# Designing a minibinder against a DUF4440 domain-containing protein

The target was a DUF4440 domain-containing protein from Pseudomonadota.

Target sequence: MEFKINNMLKTIGLVALLFLTTGCVQKDMDLADKTEIEIESEVNQAFKGLIEAVKSLNVELYLSFLDKEKFTSLNEDGSVFHNFSDFENMFRQQIHFLEKYESLLFENVKITVINRSTAVLVNEYIAEVVLKSGETVSASGAGTQVWSKESGSWKLVNISGSMKTKN

Starting minibinder sequence: MSEEEKEKVRKFFKYIFSQLAFQFKQAETVEQKKIVYKNLKILLKLMEDNGFENDDELKEVYKELKELIKELKEEIKEEE

Predicted structure:
């Protein structure tokens, strides 16, 4: 009996989890709603910074957005990076093989504010990546990010992702 | 390449192989299988271009990679 799932295939899918969106923020609100919108805006800004870092292949800037003490991640095959160091090592190798992003798009981004220092970001992404070898890899999927301001600035504490099959 | 750098690259190749092997198991349509097939071949070329085809620690991964490529090629051919 064969396990079945609809997936678009990725060689460097972990890197492709990070992208920019065009989000709209509702402006009608009471005081509690203003605070939530401000936090959403701050997380969106951090997310955009993360995306710019990866698009420019700026490894150190990208890693600076991660909480080096709390970071974990889940990969699509069920494997886990239990800490920052394991993720960092894999990420540096992935970036080492990349020449550039041909394109990198995030769609349907939603930021859910949990409290003043915590938010969850869900995204869908599409990427075209050129390897230093000259090959082009297409990637698409969805991801979840957990952002925390507990350390004094917004840091990623978790990334989880899954691949999509596209119609 | 230092032995430390080689070990990081080995872990990277094993990681990518694990992702692609999972995707191979998940592929249902000919189009999905063609994408996996292309990506498996890219990984193979990457290992060869970086001199890891005869690496003692990756030798089994390299062999398994070639077997998956062959198996998937036959599946695609039969399903047209």
């Amino acid at each position: 009996m064969e396990f079945k799932i609809n997936n678009m295939l990725k060689t460097i899918g972990l890197v492709a989890l990070l992208f920019l969106t065009t989000g709209c923020v509702q402006k009608d609100m009471d005081l509690a709603d203003k605070t939530e919108i401000e936090i959403e805006s701050e997380v969106n800004q951090a997310f955009k910074g993360l995306i710019e870092a990866v698009k420019s292949l700026n490894v150190e800037l990208y890693l600076s957005f991660l909480d080096k003490e709390k970071f974990t991640s889940l990969n699509e095959d069920g494997s886990v990076f239990h800490n920052f160091s394991d993720f960092e090592n894999m990420f540096r190798q992935q970036i080492h093989f990349l020449e550039k992003y041909e394109s990198l798009l995030f769609e349907n981004v939603k930021i859910t504010v949990i409290n003043r220092s915590t938010a969850v970001l869900v995204n869908e992404y599409i990427a075209e990546v050129v390897l230093k070898s000259g090959e082009t890899v297409s990637a698409s999927g969805a991801g979840t990010q957990v952002w925390s301001k507990e350390s004094g600035s917004w840091k990623l504490v978790n990334i989880s992702g899954s691949m999509k099959t596209k119609n | 390449m230092s032995e430390e750098e080689k070990e990081k690259v080995r872990k990277f190749f094993k990681y990518i192989f694990s992702q692609l092997a999972f995707q191979f198991k998940q592929a249902e349509t000919v189009e999905q299988k063609k994408i996996v097939y292309k990506n498996l071949k890219i990984l193979l070329k990457l290992m060869e271009d970086n001199g890891f085809e005869n690496d003692d620690e990756l030798k089994e991964v390299y062999k398994e990679l070639k077997e998956l490529i062959k198996e998937l090629k036959e599946e695609i051919k039969e399903e047209e």

Every structure and outcome described here came from computation, not from experiment.

## Helix 1 and its adjoining loop

Trial 1 made L20→A + E28→K in the starting design, which served as the first template, or best design so far. Binder L20, in helix 1, only grazed target T11, and the loop residue E28 had no consistent partner on the target. The variant was predicted to bind worse, and it could not be placed reliably. Such sparse contacts did not explain the loss, and neither mutation could be singled out.

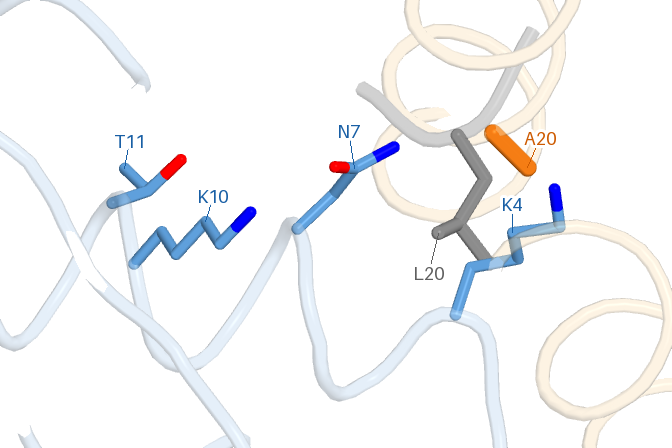
L20→A near target K4, N7, K10 and T11, with the old side chain in gray, the new one in orange and target residues in blue. Here and below, any dashes link polar atoms that lie close in one sampled model; the text follows the consensus of the predictions, so the two can differ.

Trial 2 introduced F12→Y + F13→Y in helix 1. Binder F12 lay against M90, Q93, Q94 and F97 on a target helix, and its neighbor F13 also met F97. Predicted affinity was far lower, with no dependable binding arrangement. Tyrosine adds a hydroxyl that is costly to bury without a hydrogen-bond partner, which may have mattered at either position.

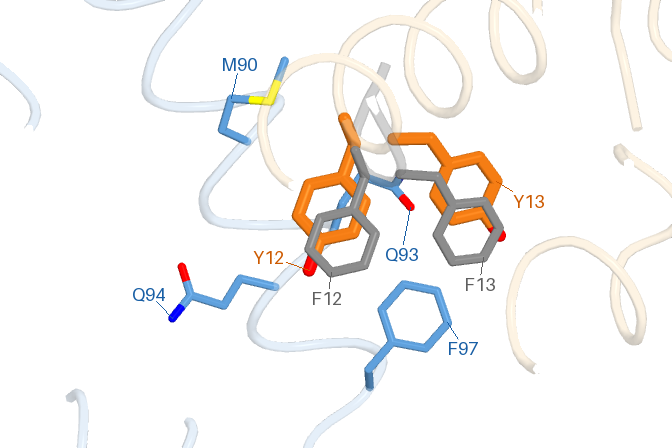
F12→Y + F13→Y beside target M90, Q93, Q94 and F97.

Trial 3 replaced the same two rings, which shared target F97, through F12→W + F13→W. This pair was predicted to be very harmful, and the position of the binder became uncertain. Tryptophan is larger than phenylalanine and carries a polar NH, so crowding or an unsatisfied donor could have been responsible.

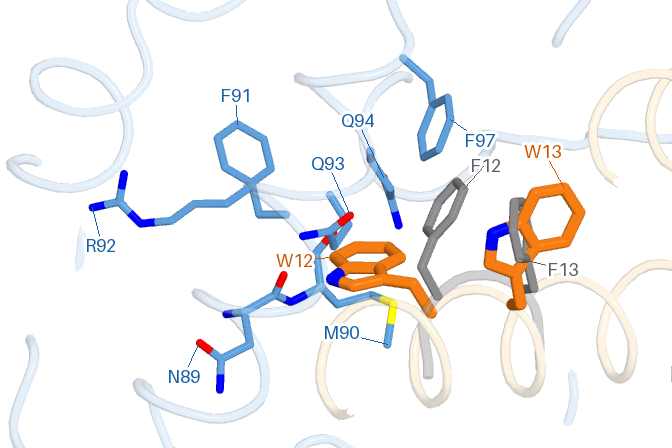
F12→W + F13→W laid onto the template's pose, with target residues including M90, Q93, Q94 and F97.

In trial 4, Q23→N altered a helix 1 residue that rested on M163, in a target loop. The mutation was expected to reduce affinity sharply, and no convincing complex emerged. Asparagine keeps the amide but is a methylene shorter, suggesting that reach mattered here. Its weaker preference for helices may also have contributed.

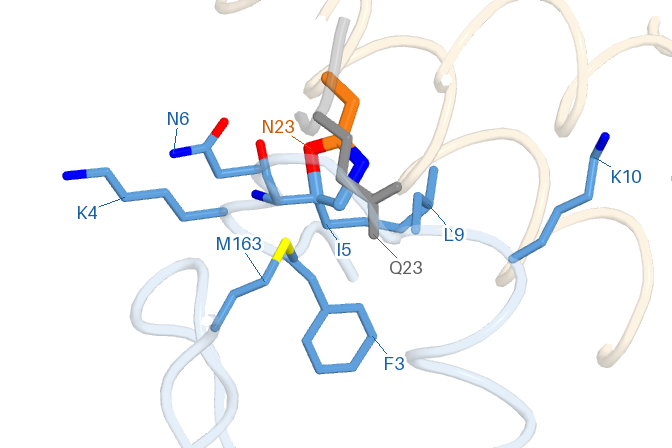
Q23→N with target M163 and nearby residues including F3, K4, I5 and L9.

## Helix 1 along the target's strands and loops

Trial 5 combined Y15→F + E75→T. Binder Y15 hydrogen-bonded to target N75 and sat against N75, F81 and M90, while binder E75, in helix 3, made no lasting contact. The variant was predicted to bind better and became the template. F15 kept the same neighbors without the hydrogen bond, and T75 stayed off the interface. A nonpolar ring plausibly suited target F81 and M90, with the hydroxyl's bond failing to repay the cost of burial. The helix 3 mutation could still have played a part.

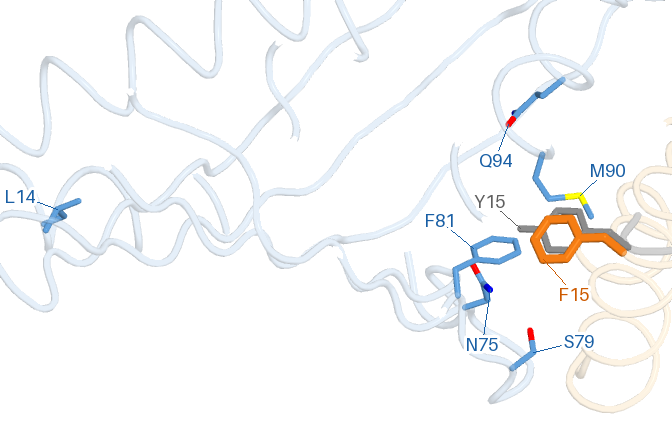
Y15→F among target N75, S79, F81, M90 and Q94.

Trial 6 tried F15→V + F22→Y. Binder F15 contacted target N75, F81 and M90, and F22 leaned on the acidic loop residues E76 and D77. Predicted affinity fell steeply, leaving the binding mode unresolved. Valine is small and branched, and probably could not cover the surface that either aromatic ring at position 15 had covered. The added hydroxyl at position 22 remained another possible cause.

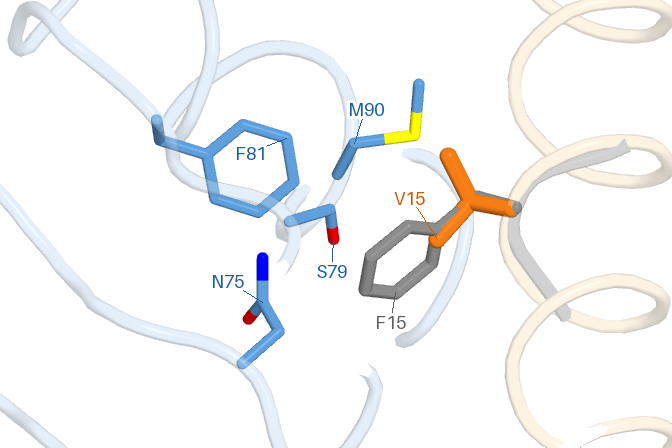
F15→V laid onto the template's pose, beside target N75, S79, F81 and M90.

Trial 7 shortened another helix 1 amide with Q26→N, at a residue that just brushed target M163. The mutation was predicted to be harmless but brought no clear gain, so it was not carried forward. The binder settled in a different position, and N26 had no persistent partner. The original contact apparently contributed little in this template.

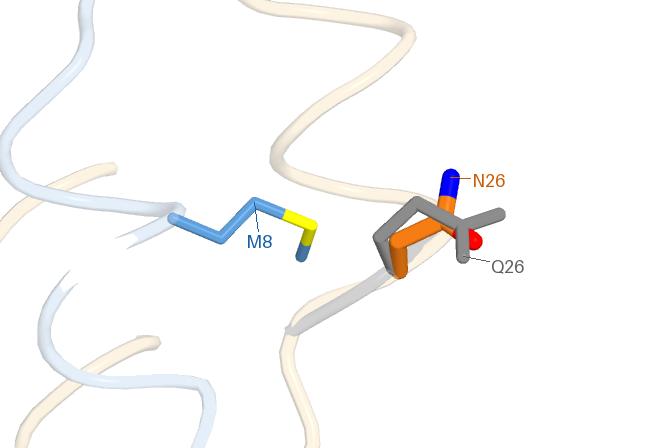
Q26→N near target M8, with the old binder laid onto the new pose.

## Helix 2 and the margins of the interface

Trial 8 made N39→S in helix 2, where binder N39 lightly touched V137 and S138 on a target strand. The variant was predicted to bind much worse and lacked a trustworthy docked structure. Those light contacts did not account for so large an effect, although serine may have been too short to support the helix against the strand.

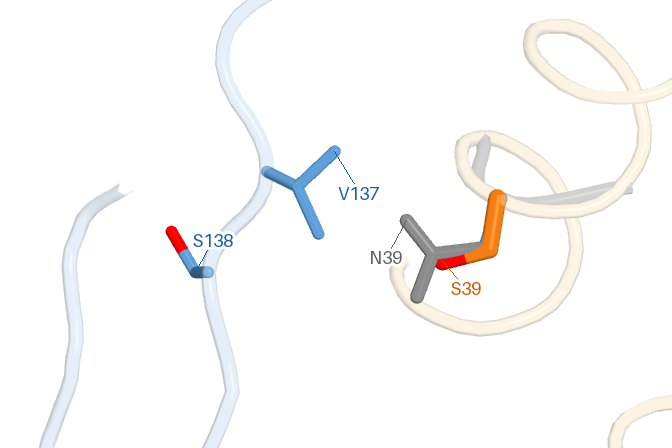
N39→S laid onto the template's pose, next to target V137 and S138.

In trial 9, K11→R exchanged a helix 1 residue that skimmed target M90. Predicted affinity was essentially unchanged, and the template kept its lysine. Arginine made the same marginal contact, as might be expected when one long, positive side chain replaces another at the edge of an interface.

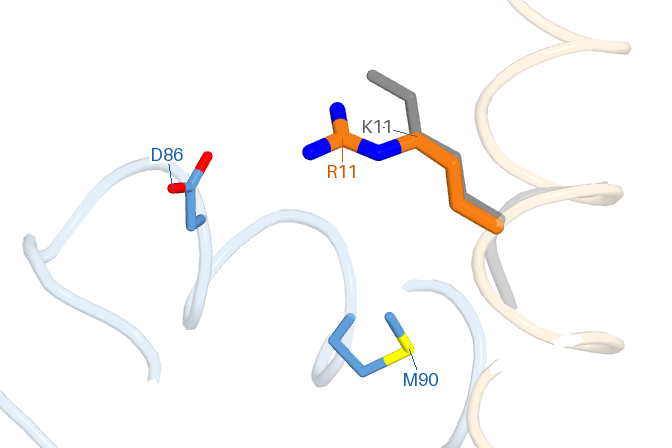
K11→R near target D86 and M90.

Trial 10 introduced I42→A in helix 2, where the isoleucine pressed against E135 on a target strand. This mutation was expected to enhance affinity greatly, and the variant became the template. A42 still contacted E135, but the binder repositioned. Binder I35 now met target S138. Binder K38 gave up its hydrogen bond to the backbone of target T136, gaining a salt bridge with E128 and a hydrogen bond to S138. The bulky isoleucine had probably kept helix 2 from seating well on this polar surface. Alanine, which is small and favors helices, may have helped mainly by letting its neighbors engage.

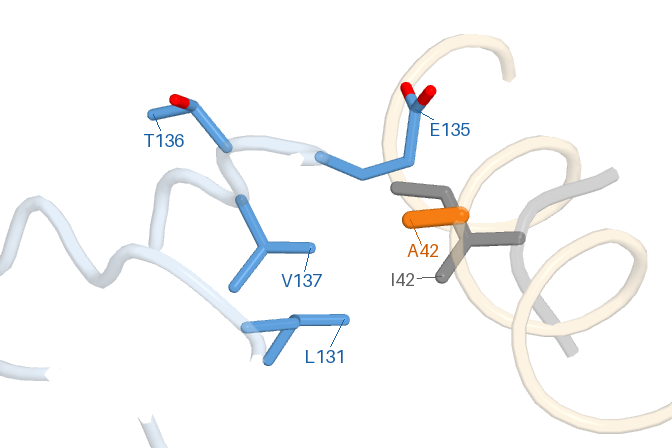
I42→A facing target L131, E135, T136 and V137.

Trial 11 paired Q23→L + L46→A. In the new template, binder Q23 hydrogen-bonded to target E76 and contacted both E76 and M163, while L46, in helix 2, lay on target F97. Together the mutations were predicted to be very harmful, and the complex was poorly defined. Leucine could not donate the hydrogen bond, and alanine offered the aromatic ring much less surface. Either loss could have driven the result.

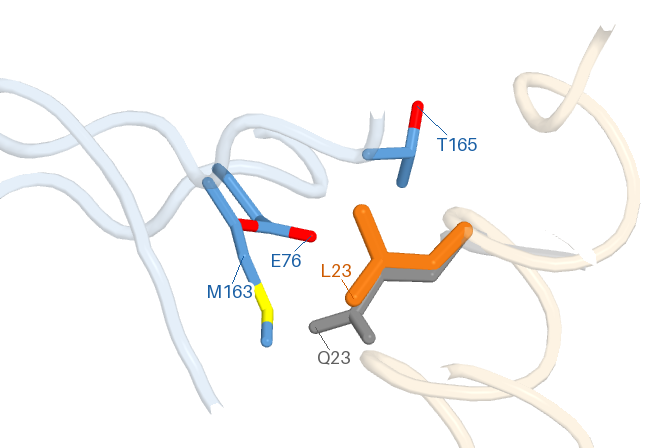
Q23→L laid onto the template's pose, with target E76, M163 and T165.

Trial 12 made V36→A + L46→R, both in helix 2. Binder V36 had no regular contact with the target, whereas L46 adjoined target F97. Predicted affinity was again much lower, with no reliable placement. Both variants that lost L46 had fared badly, consistent with F97 preferring a sizeable nonpolar partner. Each carried a second mutation, however, and here the loss of V36 might have loosened the binder's own fold.

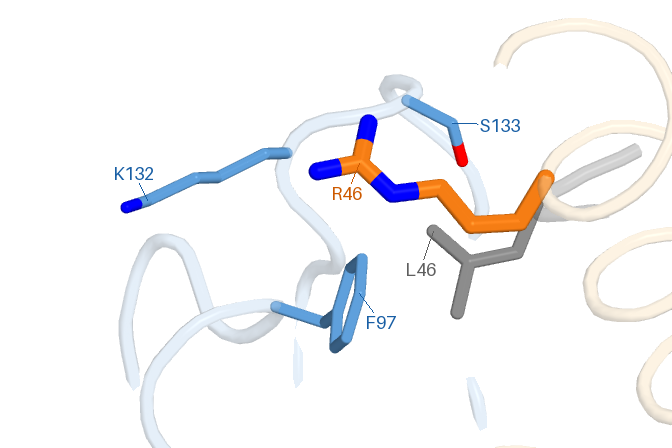
L46→R near target F97, K132 and S133.

## Helix 1 from target F97 to E76

Trial 13 tested F12→H on its own, at the ring nestled among target M90, Q93, Q94 and F97. The variant was predicted to bind worse and was set aside. Histidine reached all the same residues, so the likely difference lay in chemistry: its smaller, more polar ring would be a poorer match for methionine and phenylalanine. The tyrosine and tryptophan variants had also put polar groups here, though only this trial isolated position 12.

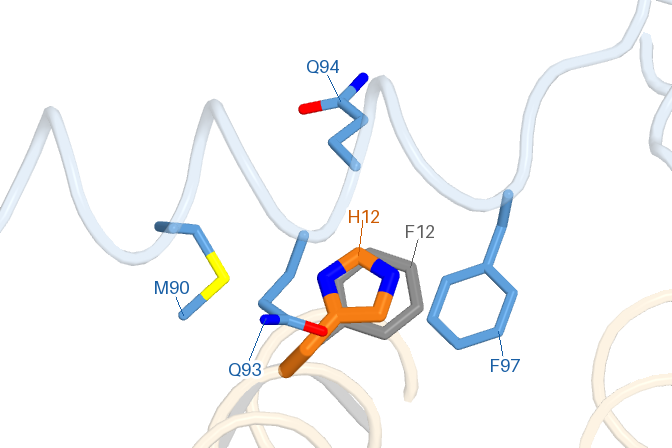
F12→H among target M90, Q93, Q94 and F97.

Trial 14 made Q23→R, replacing the glutamine that hydrogen-bonded to target E76 and lay alongside M163. The mutation was predicted to be helpful, and it entered the template. R23 formed a salt bridge with E76, hydrogen-bonded to the backbone of target S140 and stayed against M163, while binder Q19 lost its packing contact with target D77. Arginine's long stem and charged tip seemed well matched to a methionine beside an acid. A need for both reach and a hydrogen-bond donor would also fit the earlier results with the shorter asparagine and the nonpolar leucine.

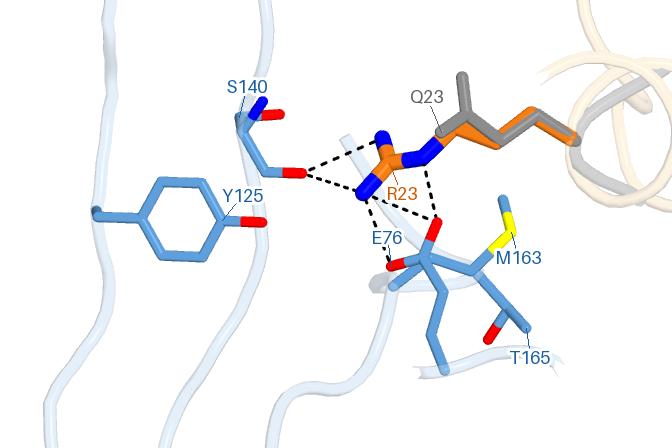
Q23→R with target E76, Y125, S140, M163 and T165.

Trial 15 brought in V9→T + I69→V. Binder V9, in helix 1, made glancing contact with target Q93 and F97, and I69, in helix 3, had no stable contact. The pair was predicted to be neutral, and neither mutation was retained. T9 hydrogen-bonded to Q93 and rested on F97, while V69 remained off the interface. The new bond may merely have replaced one with water, or the helix 3 mutation may have offset a gain.

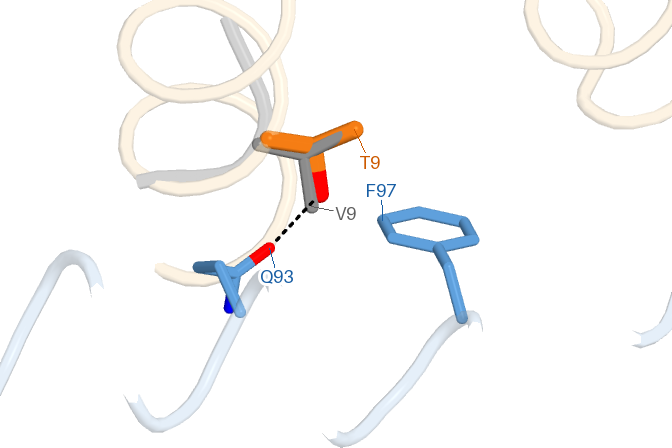
V9→T beside target Q93 and F97.

## The assembled interface

The best design came from trial 14 and carried Y15→F + Q23→R + I42→A + E75→T. It was predicted to bind far better than the starting design, and its interface was modelled with confidence.

Final sequence: MSEEEKEKVRKFFKFIFSQLAFRFKQAETVEQKKIVYKNLKALLKLMEDNGFENDDELKEVYKELKELIKELKETIKEEE

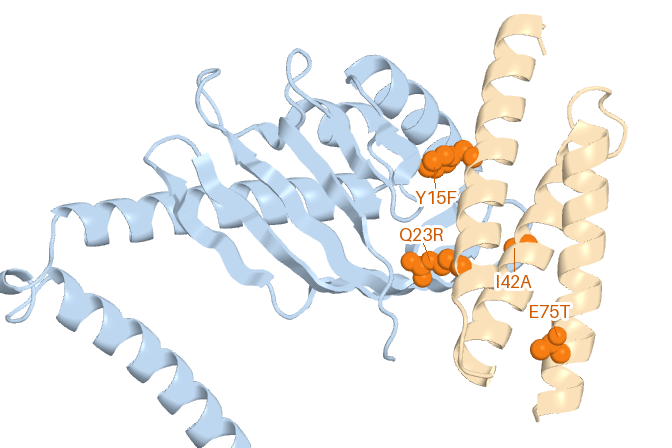
The final complex, with the target in pale blue, the binder in pale orange and side chains that differ from the start as orange spheres.

## What the target wants from a binder

The predictions favored nonpolar side chains against the target's F81, M90 and F97. Phenylalanine was preferred at binder position 12, where histidine lowered predicted affinity, and tyrosine or tryptophan at positions 12 and 13 together lowered it much further. Phenylalanine at 15 and leucine at 46 also looked worth keeping, although that evidence came from paired mutations.

At the target's acidic loop, the predictions favored a long, positive side chain at binder position 23, able to reach E76 and the S140 backbone while lying against M163. Binder F22 and Q19 completed this region, with Q19 hydrogen-bonding to target D77.

Along target E135 to S138, they favored a small residue at binder position 42 and polar neighbors, with K38 and N39 both hydrogen-bonding to target S138 in the final model. The mutations tried at binder positions 9, 11 and 26 offered no clear benefit. Overall, the predictions argued against polar rings on the hydrophobic patch, bulk opposite target E135, and shortening the side chains at binder positions 23 and 39.